Client: The target is a type II toxin-antitoxin system RelE/ParE family toxin from Chryseobacterium.

Target sequence: MQERQAVVISEDVLDYLAELSYVLFKNGYFDYFENALNYVDDIYNDIFRYIYIAKRIKVHAKHRDFGDFYFVIKTNRRTAWHIYFIEKDKIYYITKILNNHLETARFLNM

Starting nanobody, numbered sequentially: QVQLQESGGGLVQAGGSLRLSCAASGTSLRVKDVGWYRQAPGKERELVASIYIAGRTEYADSVKGRFTISRDNAKNTVYLQMNSLKPEDTAVYYCAVEEWDGDRPFEPYRYWGQGTQVTVSS

Structure prediction before any mutation:
């Protein structure tokens, strides 16, 4: 088997993802909670796939507290999830997740 | 430099088929989200189909079931197979890639090819 670098997802990102399915369902993005769960589960699984193949993008100095790099997971033509990480001692640490439609993304649009 | 070149357009009768190609140089389409867009005279350019890095695809409702986007990484080329063509599919078709930059974390730069004309006669 080909050995891959380990991926560690921060507690903050795990908590965000757990809350996200509920928020998406409560706000009416999905008619059924199971669909919101599947959507979030797909993002979670895609982190472990994309980190090995997607272009890493250097994080701007203004946002250094998010991480050193990020990659983008598009889930549709209008939604792009930015997955922030650092690489230390051959381990990827996932430090932050944001998308382009949440209140946090609006705050970043200076 | 990123360069995109569309080909495969032409004149075709309604109900016919065409296959468009988008060949890239100066970038690898394997690690990019790629879209096909079209613009009819007097109309805004609209997204027709997208293929994402993980291989997921998305289609405009107007072409769903008739058009298929695909990618050949060995040839660094993305295709749009267009079946059951209708006169309303007449447009210039463009391929585009998105580049993400840390300076604009939520707004990608988009690079366009020159376009290829598709004309569907009744």
């Amino acid at each position: 088997m080909q050995e891959r670098q380990a991926v560690v997802i921060s507690e903050d990102v795990l908590d965000y993802l757990a809350e996200l399915s509920y928020v998406l369902f409560k706000n009416g993005y999905f008619d059924y909670f199971e669909n919101a769960l599947n959507y979030v589960d797909d993002i979670y699984n895609d982190i472990f796939r994309y980190i090995y193949i997607a272009k890493r993008i250097k994080v701007h100095a203004k946002h250094r507290d998010f991480g050193d790099f990020y990659f983008v997971i598009k889930t549709n033509r209008r939604t792009a999830w930015h997955i922030y990480f650092i690489e230390k001692d051959k381990i990827y640490y996932i430090t932050k997740i944001l998308n382009n439609h949440l209140e946090t993304a609006r705050f970043l649009n200076m | 430099q990123v360069q995109l070149q569309e080909s495969g357009g032409g004149l075709v009768q309604a109900g016919g088929s065409l296959r468009l190609s988008c060949a890239a140089s100066g970038t690898s389409l394997r690690v990019k989200d790629v879209g096909w867009y079209r613009q009819a005279p007097g109309k805004e350019r609209e997204l027709v189909a997208s293929i994402y890095i993980a291989g997921r695809t998305e289609y405009a409702d107007s072409v769903k079931g008739r058009f298929t986007i695909s990618r050949d990484n060995a040839k660094n080329t993305v295709y749009l197979q267009m079946n059951s063509l209708k006169p309303e599919d007449t447009a210039v078709y463009y391929c585009a890639v998105e580049e993400w930059d840390g300076d604009r974390p939520f707004e990608p730069y988009r690079y366009w090819g020159q376009g290829t004309q598709v004309t569907v006669s009744s």

Consultant: Every structure and binding effect discussed here is a computed prediction, not a measurement.

Client: What does D33Q do to the nanobody?

Consultant: It ranks far worse. In CDR1, D33 rests against the target's K74, and with glutamine there is no reliable pose. Losing a negative charge beside that lysine is a plausible cause.

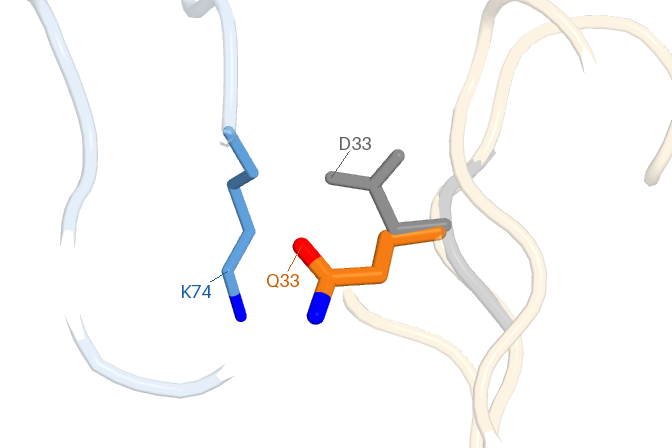
D33Q overlaid on the parent pose near target K74, with the old side chain gray, the new one orange and target residues blue. In every panel, a dashed line is a polar contact in that particular model; a bond that most other predictions lack is treated as absent in the text.

Client: And V31A, also in CDR1?

Consultant: The ranking is essentially unchanged, so the parent sequence stays. Valine only grazes the target's I53, and alanine grazes target I53, A54 and K55. Neither seems to contribute much.

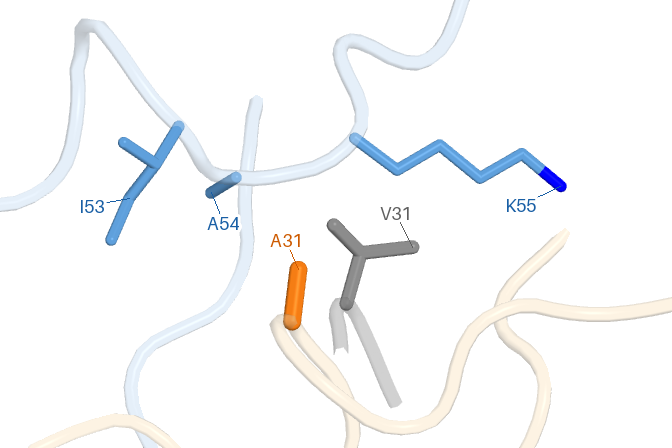
V31A beside target I53, A54 and K55.

Client: How does A54F fare in CDR2?

Consultant: It is inferior by the score. The binder's A54 lies against Y50 on a target helix, while the phenylalanine design has no dependable placement. A rigid ring may fit poorly there.

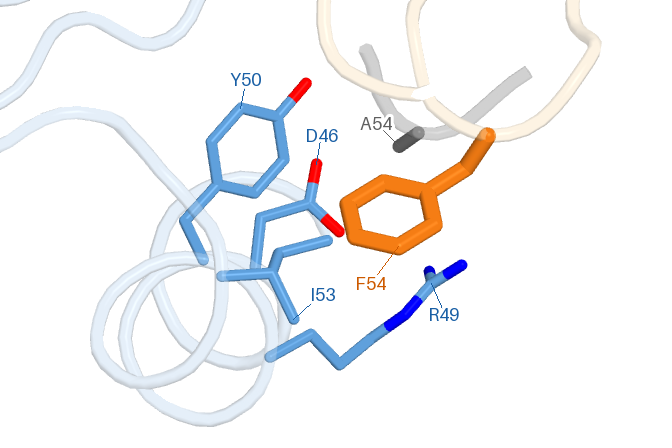
A54F with target D46, R49, Y50 and I53.

Client: What about E58H?

Consultant: This design ranks worse. E58 in CDR2 touches the target's N76 and hydrogen-bonds to the backbone of target R77. Histidine leaves the pose uncertain, perhaps because it lacks glutamate's reach and charge.

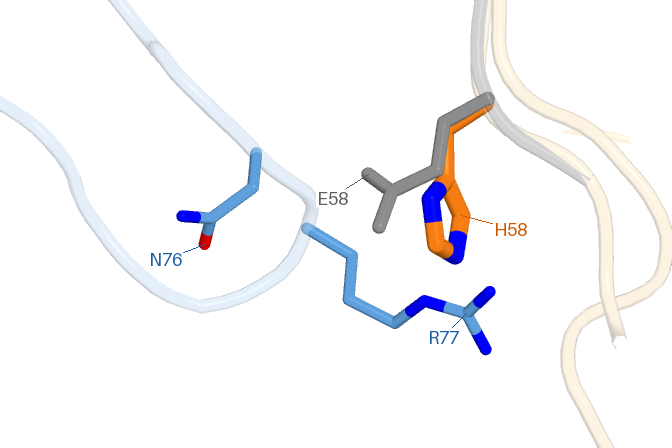
E58H overlaid on the parent pose near target N76 and R77.

Client: What happens with G102L in CDR3?

Consultant: The result is inferior by the score. G102 only brushes the target's I57, K58, H60 and Y70, yet leucine gives no convincing complex. The loop may need glycine's flexibility or small size.

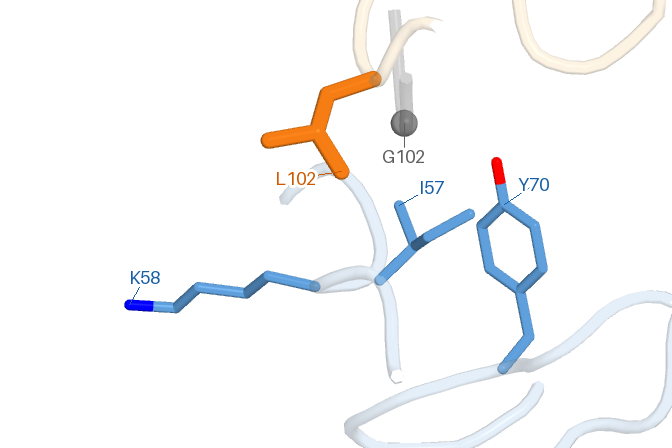
G102L near target I57, K58 and Y70.

Client: Suppose Y52L, A54F and E98D come together?

Consultant: They rank far worse, with no trustworthy pose. In the parent, Y52 of CDR2 lies against target K74 and N76 and hydrogen-bonds to the R77 backbone, while E98 of CDR3 forms a salt bridge with K74. Shorter side chains may fall short of those partners, but A54F is already unfavorable alone, so the blame cannot be apportioned.

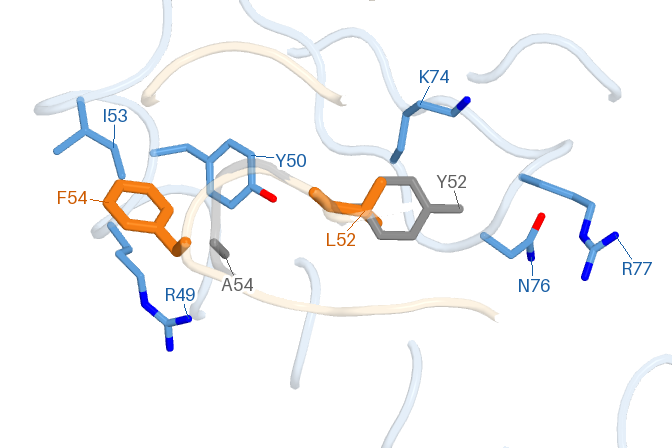
A54F and Y52L overlaid on the parent pose near target Y50, K74, N76 and R77.

Client: And A54Y with R56K and F106A?

Consultant: That combination ranks worse, and its placement is unresolved. It puts another ring at binder position 54 and replaces CDR2's R56, which pairs with target D46 but sits near the like-charged R49. It also removes the CDR3 ring that nestles against target H82, N99 and N100. Any of these could matter.

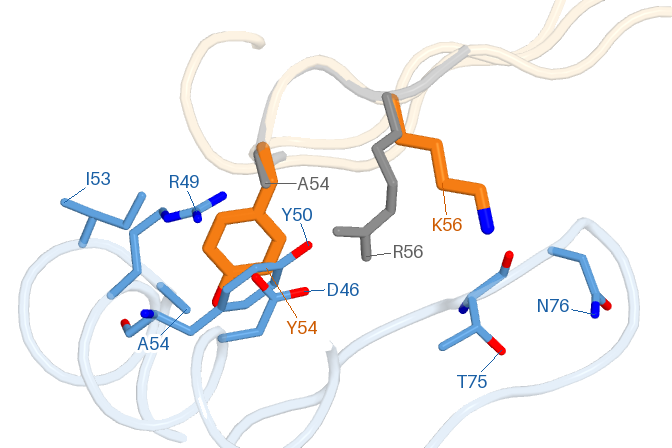
A54Y and R56K overlaid on the parent pose near target D46, R49 and Y50.

Client: How about E99T alone?

Consultant: By the score, it is inferior. E99 in CDR3 makes a salt bridge with the target's K55. Short, neutral threonine cannot do that, which probably explains why no clear pose emerges.

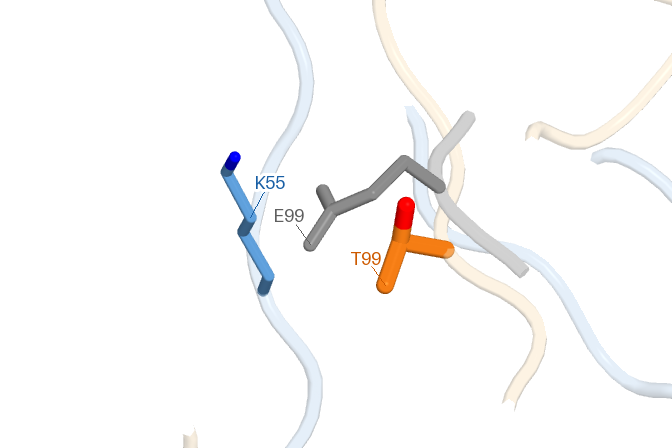
E99T near target K55.

Client: What comes of D33G, E98W and P105A?

Consultant: The design ranks far worse and has no credible pose. Both acids beside target K74 disappear, as does a CDR3 proline whose backbone hydrogen-bonds to target H82. The lost charge is a likely contributor, though these mutations are not separated.

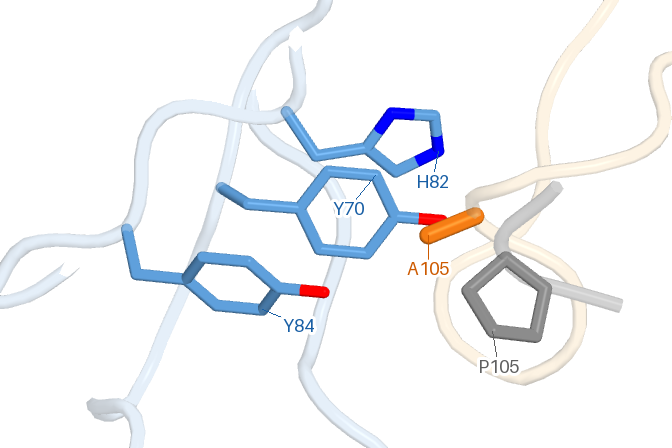
P105A overlaid on the parent pose near target Y70, H82 and Y84.

Client: What about Y52L, I53L and E58Q, all in CDR2?

Consultant: Together they are far inferior by the score, without a settled pose. The binder's I53 normally fits against the target's Y50 and I53, while binder Y52 and E58 hold target N76 and R77. Even modest changes in shape and charge may add up across this surface.

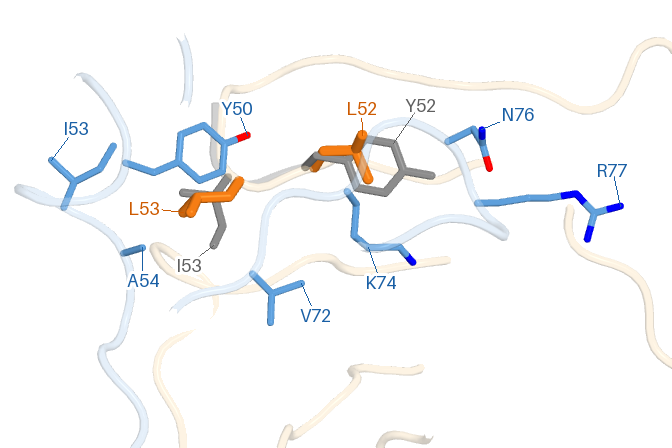
I53L and Y52L near target Y50, I53, K74, N76 and R77.

Client: And D33W, D103Q and P105L?

Consultant: These rank far worse, with no firm placement. A bulky ring replaces the acid beside target K74, and CDR3 loses both its proline and an aspartate that skims target H60. The result fits a preference for aspartate at binder position 33 without isolating it.

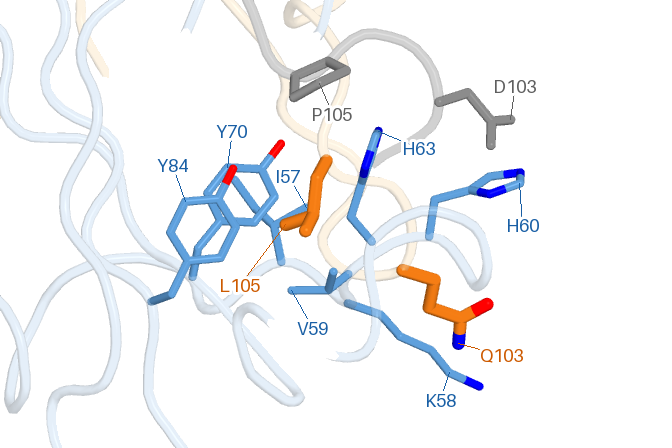
P105L and D103Q overlaid on the parent pose near target H60, H63, Y70 and Y84.

Client: What does K32Y do in CDR1?

Consultant: It ranks far better and becomes the parent sequence. The lysine has no persistent target contact, whereas tyrosine lies against the target's K55 and hydrogen-bonds to it. Binder V31 now also meets K55, and the backbone hydrogen bond to target H82 shifts from binder P105 to F106. The gain could reflect new contacts, removal of a positive charge near K55, or both.

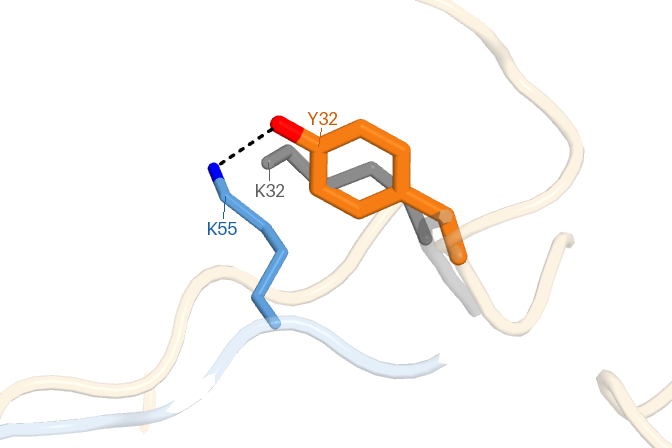
K32Y beside target K55.

Client: What if V31A, A54L and Y109T are added to that?

Consultant: The design is superior by the score, and all three carry forward into the parent sequence. The binder's A54 touches target Y50, with backbone hydrogen bonds to R49 and Y50; leucine instead lies across D46, R49 and Y50. Binder position 31 loosens its contact with target K55, and CDR3 position 109 has no lasting contact either way.

Elsewhere, binder R56 trades its salt bridge with target D46 for a hydrogen bond to the T75 backbone. Binder E58 and W100 lose their packing against target R77 and H82, respectively. Leucine's broader coverage is an appealing explanation, but no design isolates A54L.

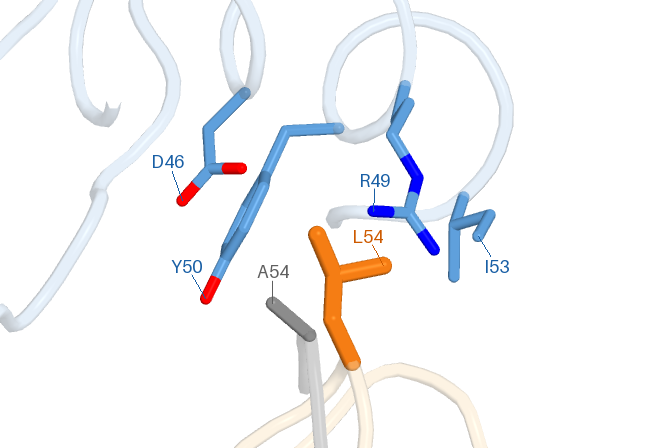
A54L with target D46, R49, Y50 and I53.

Client: Then how does L54N compare?

Consultant: It ranks worse. Leucine covers target D46, R49 and Y50, while asparagine still touches the latter two and hydrogen-bonds to D46 and Y50. Those bonds may not repay the cost of taking a polar group out of water, so nonpolar packing seems preferable.

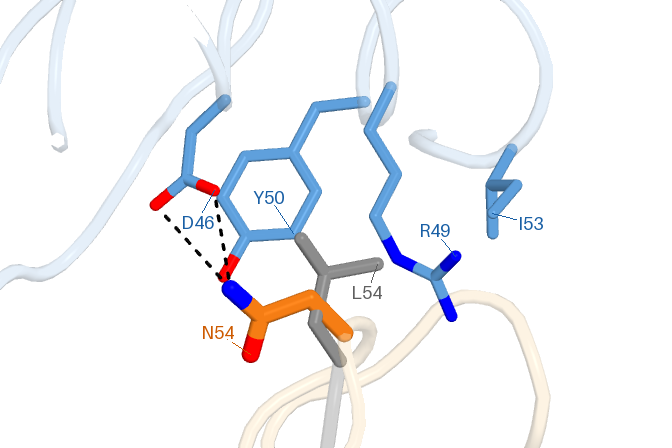
L54N with target D46, R49, Y50 and I53.

Client: What about Y52V, E99K and F106W?

Consultant: By the score, this design is far inferior, and no reliable pose appears. Valine removes the ring against target K74 and N76, and lysine puts a like charge where glutamate pairs with target K55. Tryptophan enlarges a side chain now lodged among target H82, L98, N99, N100 and A105. Their separate costs are unknown.

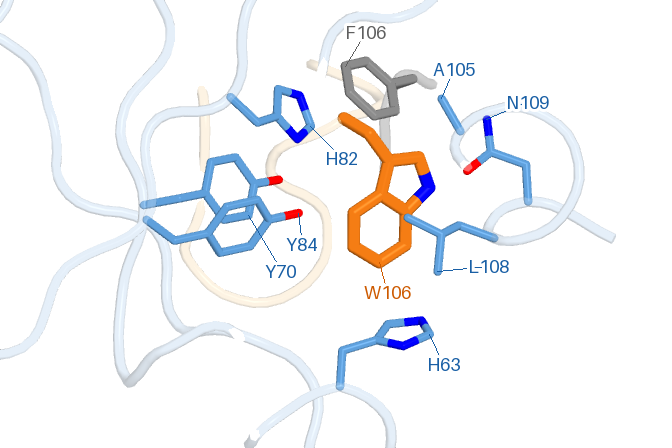
F106W overlaid on the parent pose near target H82, A105, L108 and N109.

Client: And Y32F?

Consultant: It ranks about level, and the parent keeps tyrosine. Phenylalanine loses both the hydrogen bond and the steady packing against target K55, so those contacts do not explain the benefit of K32Y. Removing the binder's lysine, or an aromatic ring's effect on loop shape, may matter more.

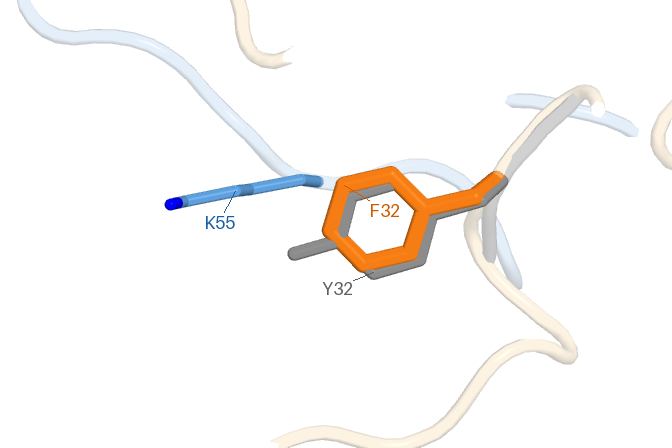
Y32F near target K55.

Client: How do E98R, D101G and F106V fare in CDR3?

Consultant: They rank far worse, leaving the pose undetermined. Arginine reverses the charge facing target K74, and valine shrinks the side chain against target H82 and its neighbors. Glycine may loosen the loop where binder D101 makes a backbone hydrogen bond to target Y70. No single mutation can be blamed.

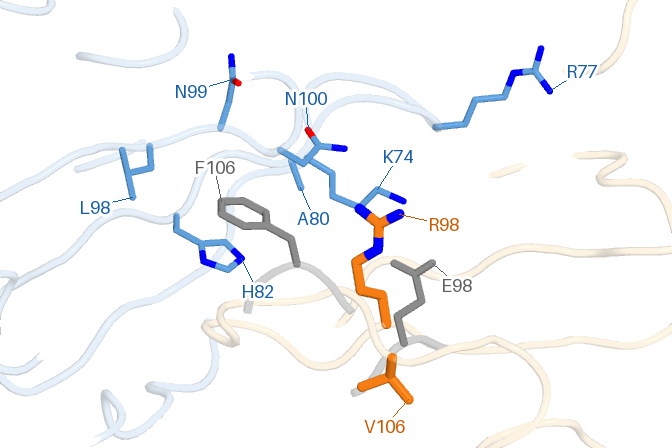
F106V and E98R overlaid on the parent pose near target K74, H82, L98, N99 and N100.

Client: Which design is best overall?

Consultant: The one carrying V31A, K32Y, A54L and Y109T. It ranks far better than the starting nanobody, and its interface is predicted with confidence.

Final sequence: QVQLQESGGGLVQAGGSLRLSCAASGTSLRAYDVGWYRQAPGKERELVASIYILGRTEYADSVKGRFTISRDNAKNTVYLQMNSLKPEDTAVYYCAVEEWDGDRPFEPTRYWGQGTQVTVSS

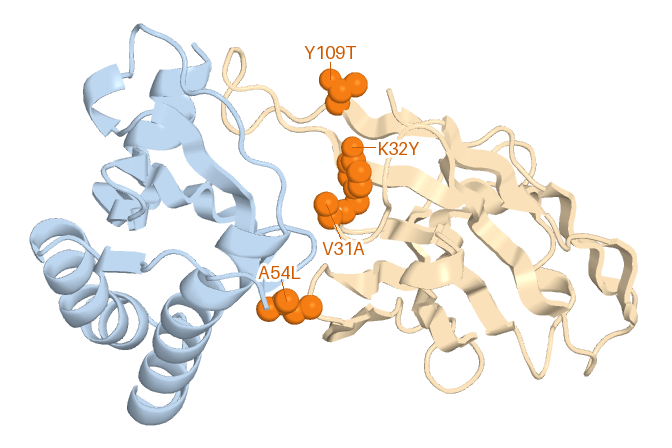
The final complex, with the target pale blue, the binder pale orange and side chains that differ from the start as orange spheres.

Client: So what does this target want from a binder?

Consultant: The predictions favor acids facing its lysines: binder D33 and E98 near K74, and E99 against K55. At binder position 32, tyrosine or phenylalanine is preferred to lysine. The target's helix around Y50 suits aliphatic side chains, with binder I53 alongside leucine at 54. Target N76 and R77 are held by binder Y52 and E58, with framework L47 against R77.

In CDR3, W100 covers target I57, V72, K74 and A80, and F106 fills the patch around target H82. W100 is never varied, and Y52, I53, E98 and F106 change only in combinations, so their individual importance is inferred from contacts.

The predictions argue against neutralizing binder D33 or E99, putting histidine at 58, placing a ring or asparagine at 54, or replacing G102 with leucine. They favor matching charge and shape over simply adding hydrogen bonds.